Scientist: The target is a monooxygenase from Hyphomicrobiales, or possibly one domain of it, and the binder is an antibody Fv.

Target sequence: MTTLLQFDFAFDGPWGKDLEPACRELADDIAAQPGLIWKLWGENPVARRSSGVYLFETPEAAEAYIAKHTPRLAAFGVADPGLSRFTLNLPLSRATRAPL

Starting Fv: VH: QVQLTESGPGLVAPSQSLSITCTVSGFSLTSKDVHWVRQPPGKGLEWLVVIYTKGKKVYNSALKSRLSISKDNSKSQVFLKMNSLQTDDTAMYYCARRAWMDYWGQGTTLTVSS VL: DIELTQSPATLSVTPGDSVSLSCRASQSVLNFLHWYQQKSHESPRLLIKYTSTLESGIPSRFSGSGSGTDFTLSINSVETEDFGMYFCQQAITWILTFGGGTKLEIK

Predicted starting complex, target first:
């Protein structure tokens, strides 16, 4: 079942294009993650928060990613990210033009 | 000013336990993780353990059965315990902040000697 | 655990020489690789974080490069204050590891 995954955490920067060189290799690795359909990288520099929203083909693929990614977040100083897992509501998501 | 300071017993007999304390200032233990690293005389650095802000702990695989870590956020103190000490546990013991260890204490020497 | 292998074990140079120190990882660590300097009777000091980001207060003659499994610390025109031990460290997994170190000494 298609799984929506979200990490949400406090983050001190860098932001925007200043983040990209530090995370380019990480982003390439994430793009190659088995079962990943896409990831959106969200940031709020004013509130000093960061978020990743992911669509995975299966909950098993999402769980494998969680196990791989949580130590990488800890290495950036994010040891206890907010983590939410959802099964996708396909009819409502299609009705609002989600890129499925 | 960020500062970490280790304190410990100095000399301990074999088979006894090590207890050492890292006292931190300039940051909160609720916001940054703290690591323990040791260095035997004339040798390299060996990472021992981390305690994260909400209490998750990760131990060096080879030493896991002998190590424990805890902290008191209100006292700004991190505590390392190591059981069943042997002479090859003789080393300088450091605490350091974050996974990229931007600040280190001066270290405290432990000598394990019969 | 991820093993880090540093080479050479010892590097003897004259002040003014430019040098490169190698760190090789047993599996990819992406760019999660940090470099430390340790002078005699001192605590280690962070030089470079995340492969190539120079820590504040570190002279610009230090630089880092590489990715994945092969990393290099370069010192352009070694100064007398640079002699000591250099360590690499990875942080991509829950278990952190250091390399064995390279000693930079005066020739």
């Amino acid at each position: 079942m298609t799984t929506l995954l979200q990490f949400d955490f406090a983050f001190d920067g860098p932001w925007g294009k200043d983040l990209e060189p530090a995370c380019r290799e990480l982003a390439d690795d994430i793009a190659a993650q088995p079962g990943l359909i896409w990831k959106l990288w969200g940031e709020n520099p004013v509130a000093r928060r960061s978020s990743g929203v992911y669509l995975f083909e299966t909950p098993e693929a999402a769980e494998a990613y969680i196990a791989k990614h949580t130590p990488r977040l800890a290495a950036f100083g994010v040891a206890d990210p907010g983590l939410s897992r959802f099964t996708l509501n396909l009819p409502l998501s299609r009705a609002t033009r989600a890129p499925l | 000013q960020v500062q970490l300071t280790e304190s410990g017993p100095g000399l301990v007999a074999p088979s006894q336990s090590l207890s050492i304390t890292c006292t931190v200032s300039g940051f909160s233990l609720t916001s940054k993780d703290v690591h323990w690293v040791r260095q035997p005389p004339g040798k390299g650095l060996e990472w021992l353990v981390v305690i994260y802000t909400k209490g998750k702990k990760v131990y060096n695989s080879a030493l896991k059965s002998r190590l424990s870590i805890s902290k008191d956020n209100s006292k700004s103190q991190v505590f390392l315990k190591m059981n069943s000490l042997q002479t090859d546990d003789t080393a300088m013991y450091y605490c350091a902040r974050r996974a990229w260890m931007d600040y280190w204490g001066q270290g405290t020497t432990l000598t394990v000697s019969s | 655990d991820i093993e880090l292998t540093q080479s050479p074990a010892t590097l003897s140079v004259t002040p003014g020489d430019s040098v490169s120190l190698s760190c090789r990882a047993s599996q990819s660590v992406l760019n999660f690789l940090h470099w430390y300097q340790q002078k005699s009777h001192e605590s280690p000091r962070l030089l470079i974080k995340y492969t190539s980001t120079l820590e504040s207060g570190i002279p610009s003659r230090f630089s880092g490069s590489g990715s994945g499994t092969d990393f290099t610390l370069s010192i352009n025109s070694v100064e007398t204050e640079d002699f000591g031990m250099y360590f690499c460290q990875q942080a991509i997994t829950w278990i952190l590891t250091f390399g064995g170190g390279t000693k930079l000494e005066i020739k």

Where does it sit?

Colleague: Across two helical stretches of the target, around A22 to D29 and T70 to F76, and the loop bearing A79 and D80. Every structure and outcome here is computed, with no experimental check. Numbering runs sequentially along each chain; binder residues are marked VH or VL, and unmarked ones are the target's.

Scientist: Would VL F32Y with VL W94H strengthen the grip?

Colleague: No, the predicted grip is far weaker. VL F32 in CDR-L1 lies against R72, A75 and F76, and VL W94 in CDR-L3 covers T70, P71 and A74. Both replacements are more polar, which may suit these largely nonpolar patches poorly, but the variant has no reliable pose to inspect.

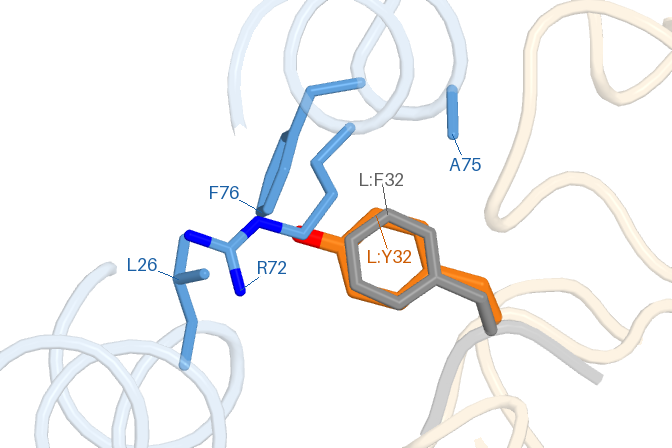
VL F32Y near target L26, R72, A75 and F76, with the old side chain gray, the new one orange and the target's residues blue. Dashes in these pictures mark polar contacts in a single prediction; the text goes by what most predictions agree on, which may be fewer bonds.

Scientist: What is the net effect of VH S31K with VH R98L?

Colleague: A predicted gain, making this the best design so far. VH 31 in CDR-H1 has no steady contact either way. In CDR-H3, VH R98 had none, and leucine only grazes G77. Removing a charge near the interface might help, but the contacts explain little.

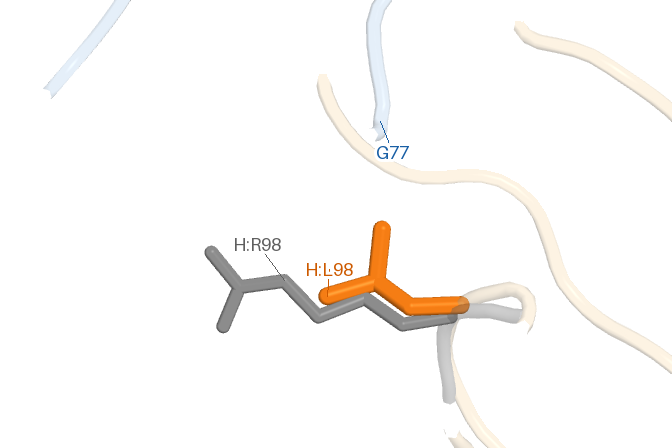
VH R98L beside target G77.

Scientist: Is VH Y52H likely to strengthen binding?

Colleague: No, it is predicted to weaken it greatly. This CDR-H2 tyrosine rests on A74 and A79, while histidine keeps only A79. The smaller, more polar ring probably covers those alanines less well.

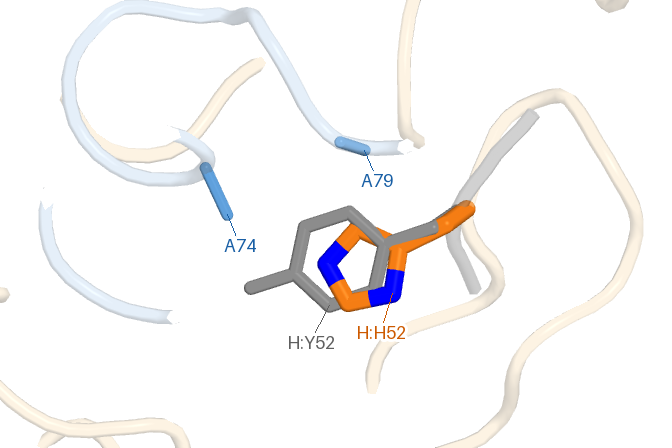
VH Y52H with target A74 and A79.

Scientist: Would VH Y52W with VL F32L tighten the hold?

Colleague: No, the modelled hold is much weaker. Tryptophan still reaches A74 and A79, but leucine keeps A75 and F76 while losing R72, and VH A99 slips off A75. The missing VL ring may matter, though tryptophan could also fit badly.

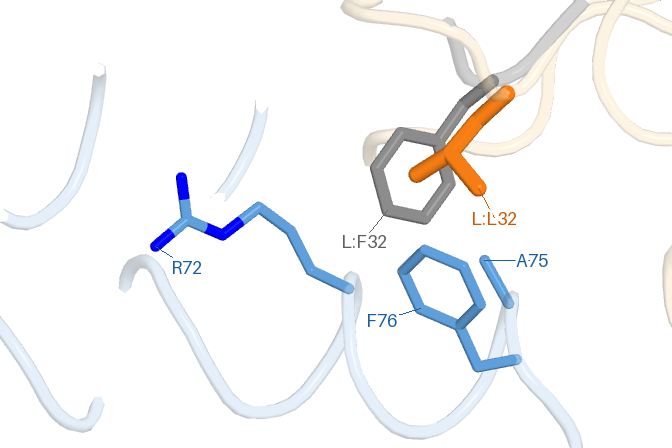
VL F32L with target R72, A75 and F76.

Scientist: What comes of VH M101L with VL I92D?

Colleague: A net loss in predicted binding. VH 101 in CDR-H3 stays out of steady contact. VL 92 in CDR-L3 trades packing against R72 for a salt bridge to it, and VL L30 now touches R72 too. An exposed ion pair may not repay the lost nonpolar contact.

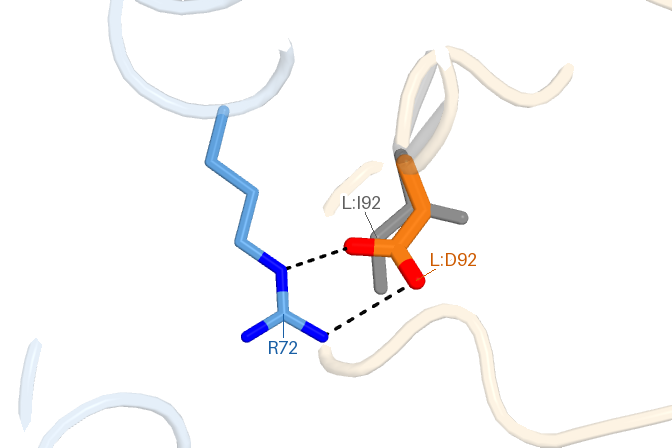
VL I92D beside target R72.

Scientist: Are VH Y52V, VH L98I, VL T93V and VL W94Y together likely to help?

Colleague: No, predicted binding drops sharply, and the pose becomes uncertain. VH L98 and VL T93 only brushed G77 and P71, respectively, so I suspect the shrinking of VH Y52 and VL W94, which cover far more target surface.

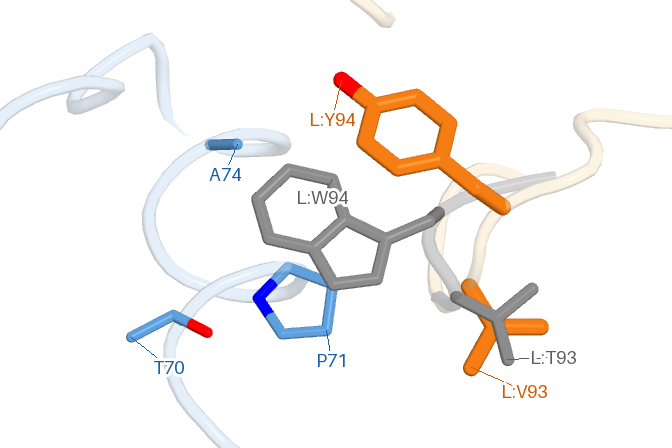
VL W94Y and VL T93V, laid onto the earlier design's pose, with target T70, P71 and A74.

Scientist: Would VH D102T, VL Y50F, VL L54R and VL L96Y improve the grip?

Colleague: Yes, the predicted grip strengthens, and this becomes the best design so far. VL 50 in CDR-L2 gives up its hydrogen bond to the A75 backbone but stays against F76. VL Y96 in CDR-L3 newly skims A75, while VH 102 and VL 54 make no steady contact. That hydrogen bond seems dispensable here, but no single change can take the credit.

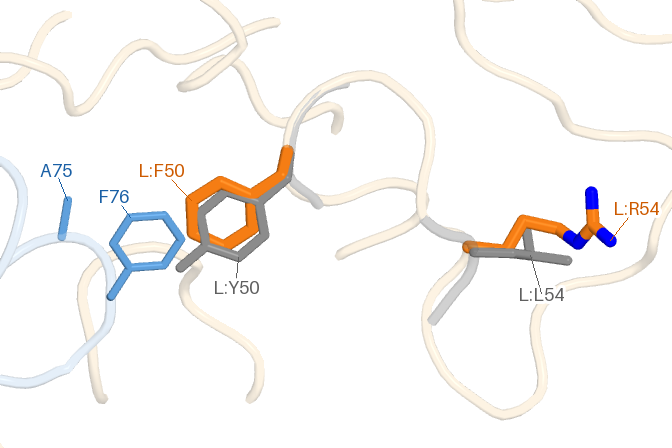
VL Y50F and VL L54R, with target A75 and F76.

Scientist: What is the net effect of VH M101E?

Colleague: A computed gain, so it joins the best design so far. Neither side chain holds the target, but the surroundings shift: VH K32 forms a salt bridge with D12, and VH W100 gains P14 and A22 while leaving A75 and G77. VH A99 also eases off A75. Glutamate probably acts indirectly, by repositioning CDR-H3.

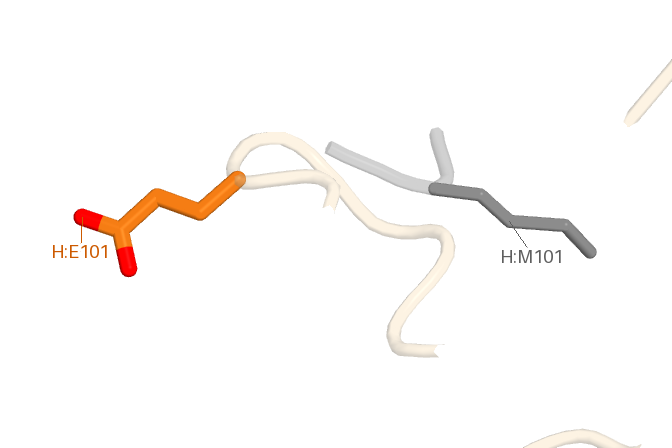
VH M101E, with the old binder laid onto the new pose and no target residue close enough to draw.

Scientist: Are VH Y52F, VH T53H, VH A99I and VL I92Y likely to strengthen binding?

Colleague: No, they are predicted to weaken it greatly. VL Y92 adds a hydrogen bond to R72, and other hydrogen bonds appear, but VL F32 loses R72. VH F52 shifts from A74 toward G77, VH H53 grazes G77 instead of D80, and VH I99 merely brushes A75. VH K54 loses its salt bridge to D80. The new bonds apparently cannot offset the disturbed contacts.

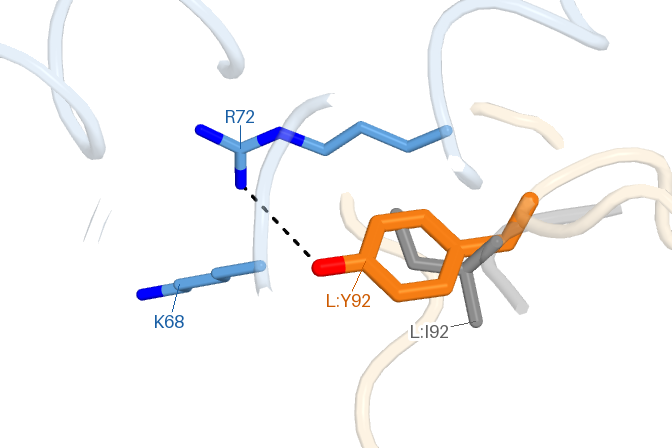
VL I92Y with target K68 and R72.

Scientist: Would VH L98M strengthen the grip?

Colleague: No, predicted binding stays roughly where it was, so leucine remains. By now VH 98 has no steady target contact with either residue, and these similar nonpolar side chains seem interchangeable.

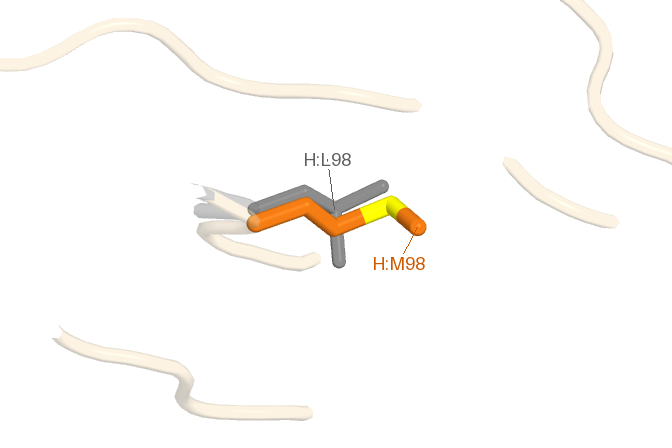
VH L98M, with no target residue close enough to draw.

Scientist: What do VL N31G and VL F50Y do overall?

Colleague: They give a predicted loss. Tyrosine restores the hydrogen bond to the A75 backbone. Glycine keeps a backbone hydrogen bond to E25, but loses the asparagine's packing there and its bond to the A22 backbone. VL L30 leaves L26, and in the framework VL S67 loses its bond to E25 as VL G68 gains one. CDR-L1 may be less well anchored without asparagine.

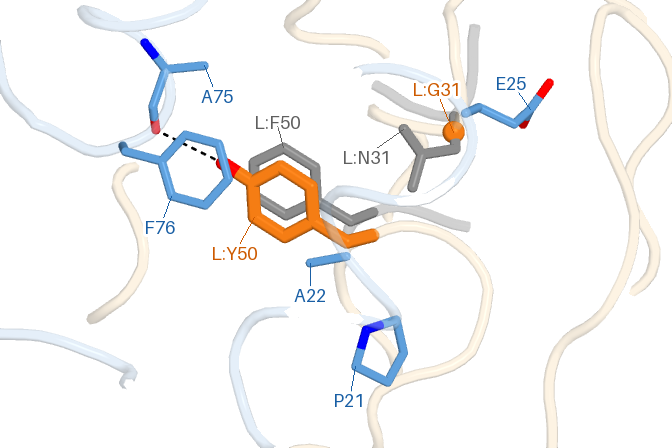
VL F50Y and VL N31G with target P21, A22, E25, A75 and F76.

Scientist: Is VL L30M with VL W94L likely to help?

Colleague: No, binding is expected to weaken. Methionine keeps L26 and D29 and adds E25, but VL N31 loses its backbone bond to E25 and VL F32 leaves L26. VL L94 holds only P71, giving up T70 and A74, presumably because it lacks tryptophan's broad face.

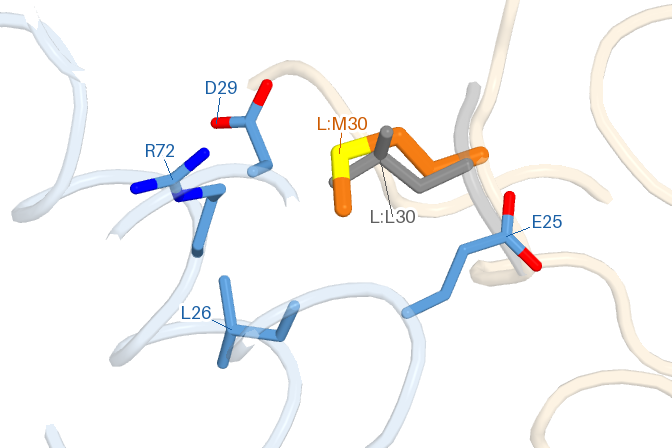
VL L30M with target E25, L26, D29 and R72.

Scientist: Would VH K54W with VL F32W firm up the hold?

Colleague: No, the computed hold is far weaker, with no dependable pose. Tryptophan cannot replace the CDR-H2 lysine's charge pairing with D80, and it may be too bulky where VL F32 nestles among L26, R72, A75 and F76.

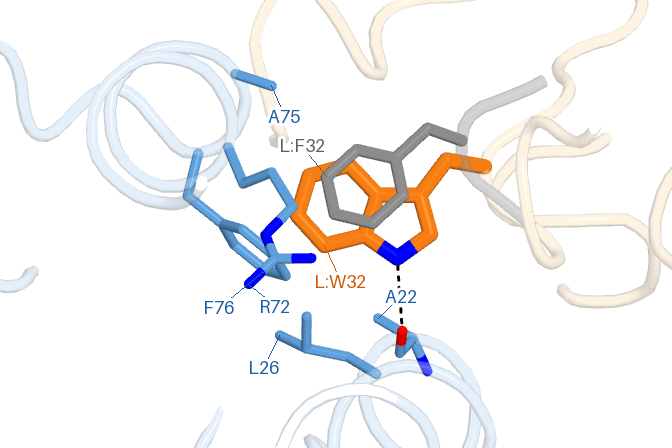
VL F32W with target A22, L26, R72, A75 and F76.

Scientist: What is the net effect of VH Y52F, VH A99G, VL F32M and VL F50N?

Colleague: A large predicted loss. VH F52 loses A74, and VH G99 makes only glancing contact. VL M32 loses R72 and F76, and VL N50 swaps its packing on A22, A75 and F76 for a hydrogen bond to the A22 backbone. VL I92 leaves R72, and VH E101 comes near the like-charged D12. Despite some new contacts elsewhere, uncovering F76 is plausibly costly.

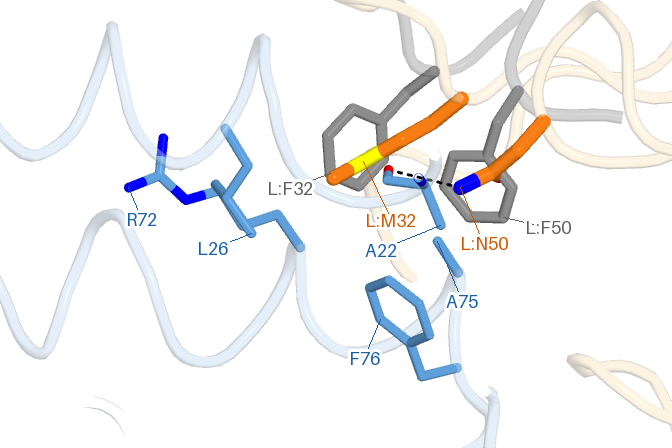
VL F32M and VL F50N with target A22, L26, R72, A75 and F76.

Scientist: Are VL L30P, VL F32S, VL I92L and VL Y96L likely to strengthen binding?

Colleague: No, predicted binding is far weaker, and no trustworthy pose emerges. The old residues all touched the target, VL Y96 only lightly. Serine removes a central ring and proline may distort CDR-L1, but their effects cannot be separated.

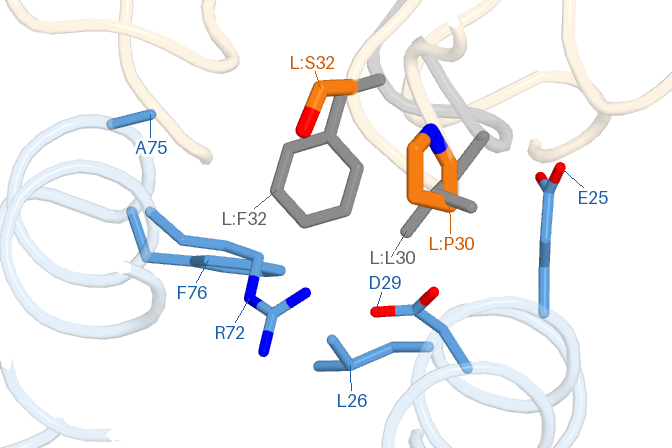
VL L30P and VL F32S with target E25, L26, D29, R72, A75 and F76.

Scientist: Which design is best overall?

Colleague: The one carrying VH S31K, R98L, M101E and D102T, with VL Y50F, L54R and L96Y. It is predicted to bind far better than the start, with a confidently modelled interface.

Final Fv: VH: QVQLTESGPGLVAPSQSLSITCTVSGFSLTKKDVHWVRQPPGKGLEWLVVIYTKGKKVYNSALKSRLSISKDNSKSQVFLKMNSLQTDDTAMYYCARLAWETYWGQGTTLTVSS VL: DIELTQSPATLSVTPGDSVSLSCRASQSVLNFLHWYQQKSHESPRLLIKFTSTRESGIPSRFSGSGSGTDFTLSINSVETEDFGMYFCQQAITWIYTFGGGTKLEIK

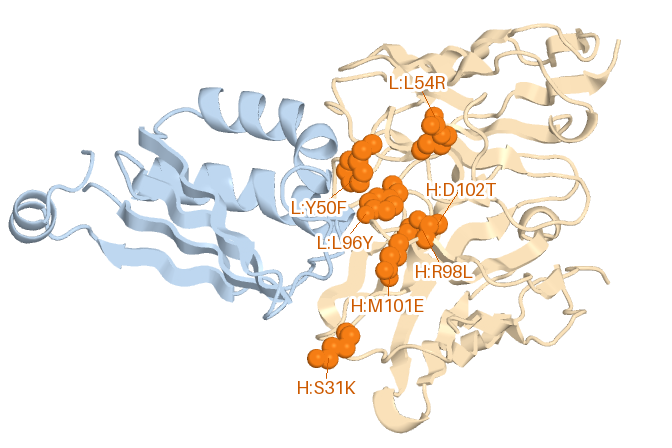
The whole final complex, target pale blue and binder pale orange, with side chains that differ from the start as orange spheres.

Scientist: So what does this target want from a binder?

Colleague: The predictions favor aromatic cover: VL F32, VL F50 and VH W100 around F76, VL W94 over T70, P71 and A74, and VH Y52 on A74 and A79. Nonpolar VL L30 and VL I92 sit against L26 and R72, respectively. Polar anchors complete the site, with VH K32 and VH K54 pairing with D12 and D80, VL N31 bonding to A22 and E25, and VL S67 to E25.

They favor keeping that core and varying its fringe, as with VH M101E. They disfavor replacing VH Y52, VL F32 or VL W94, or trading packing for extra polar bonds, though among those positions only VH Y52H is tested alone.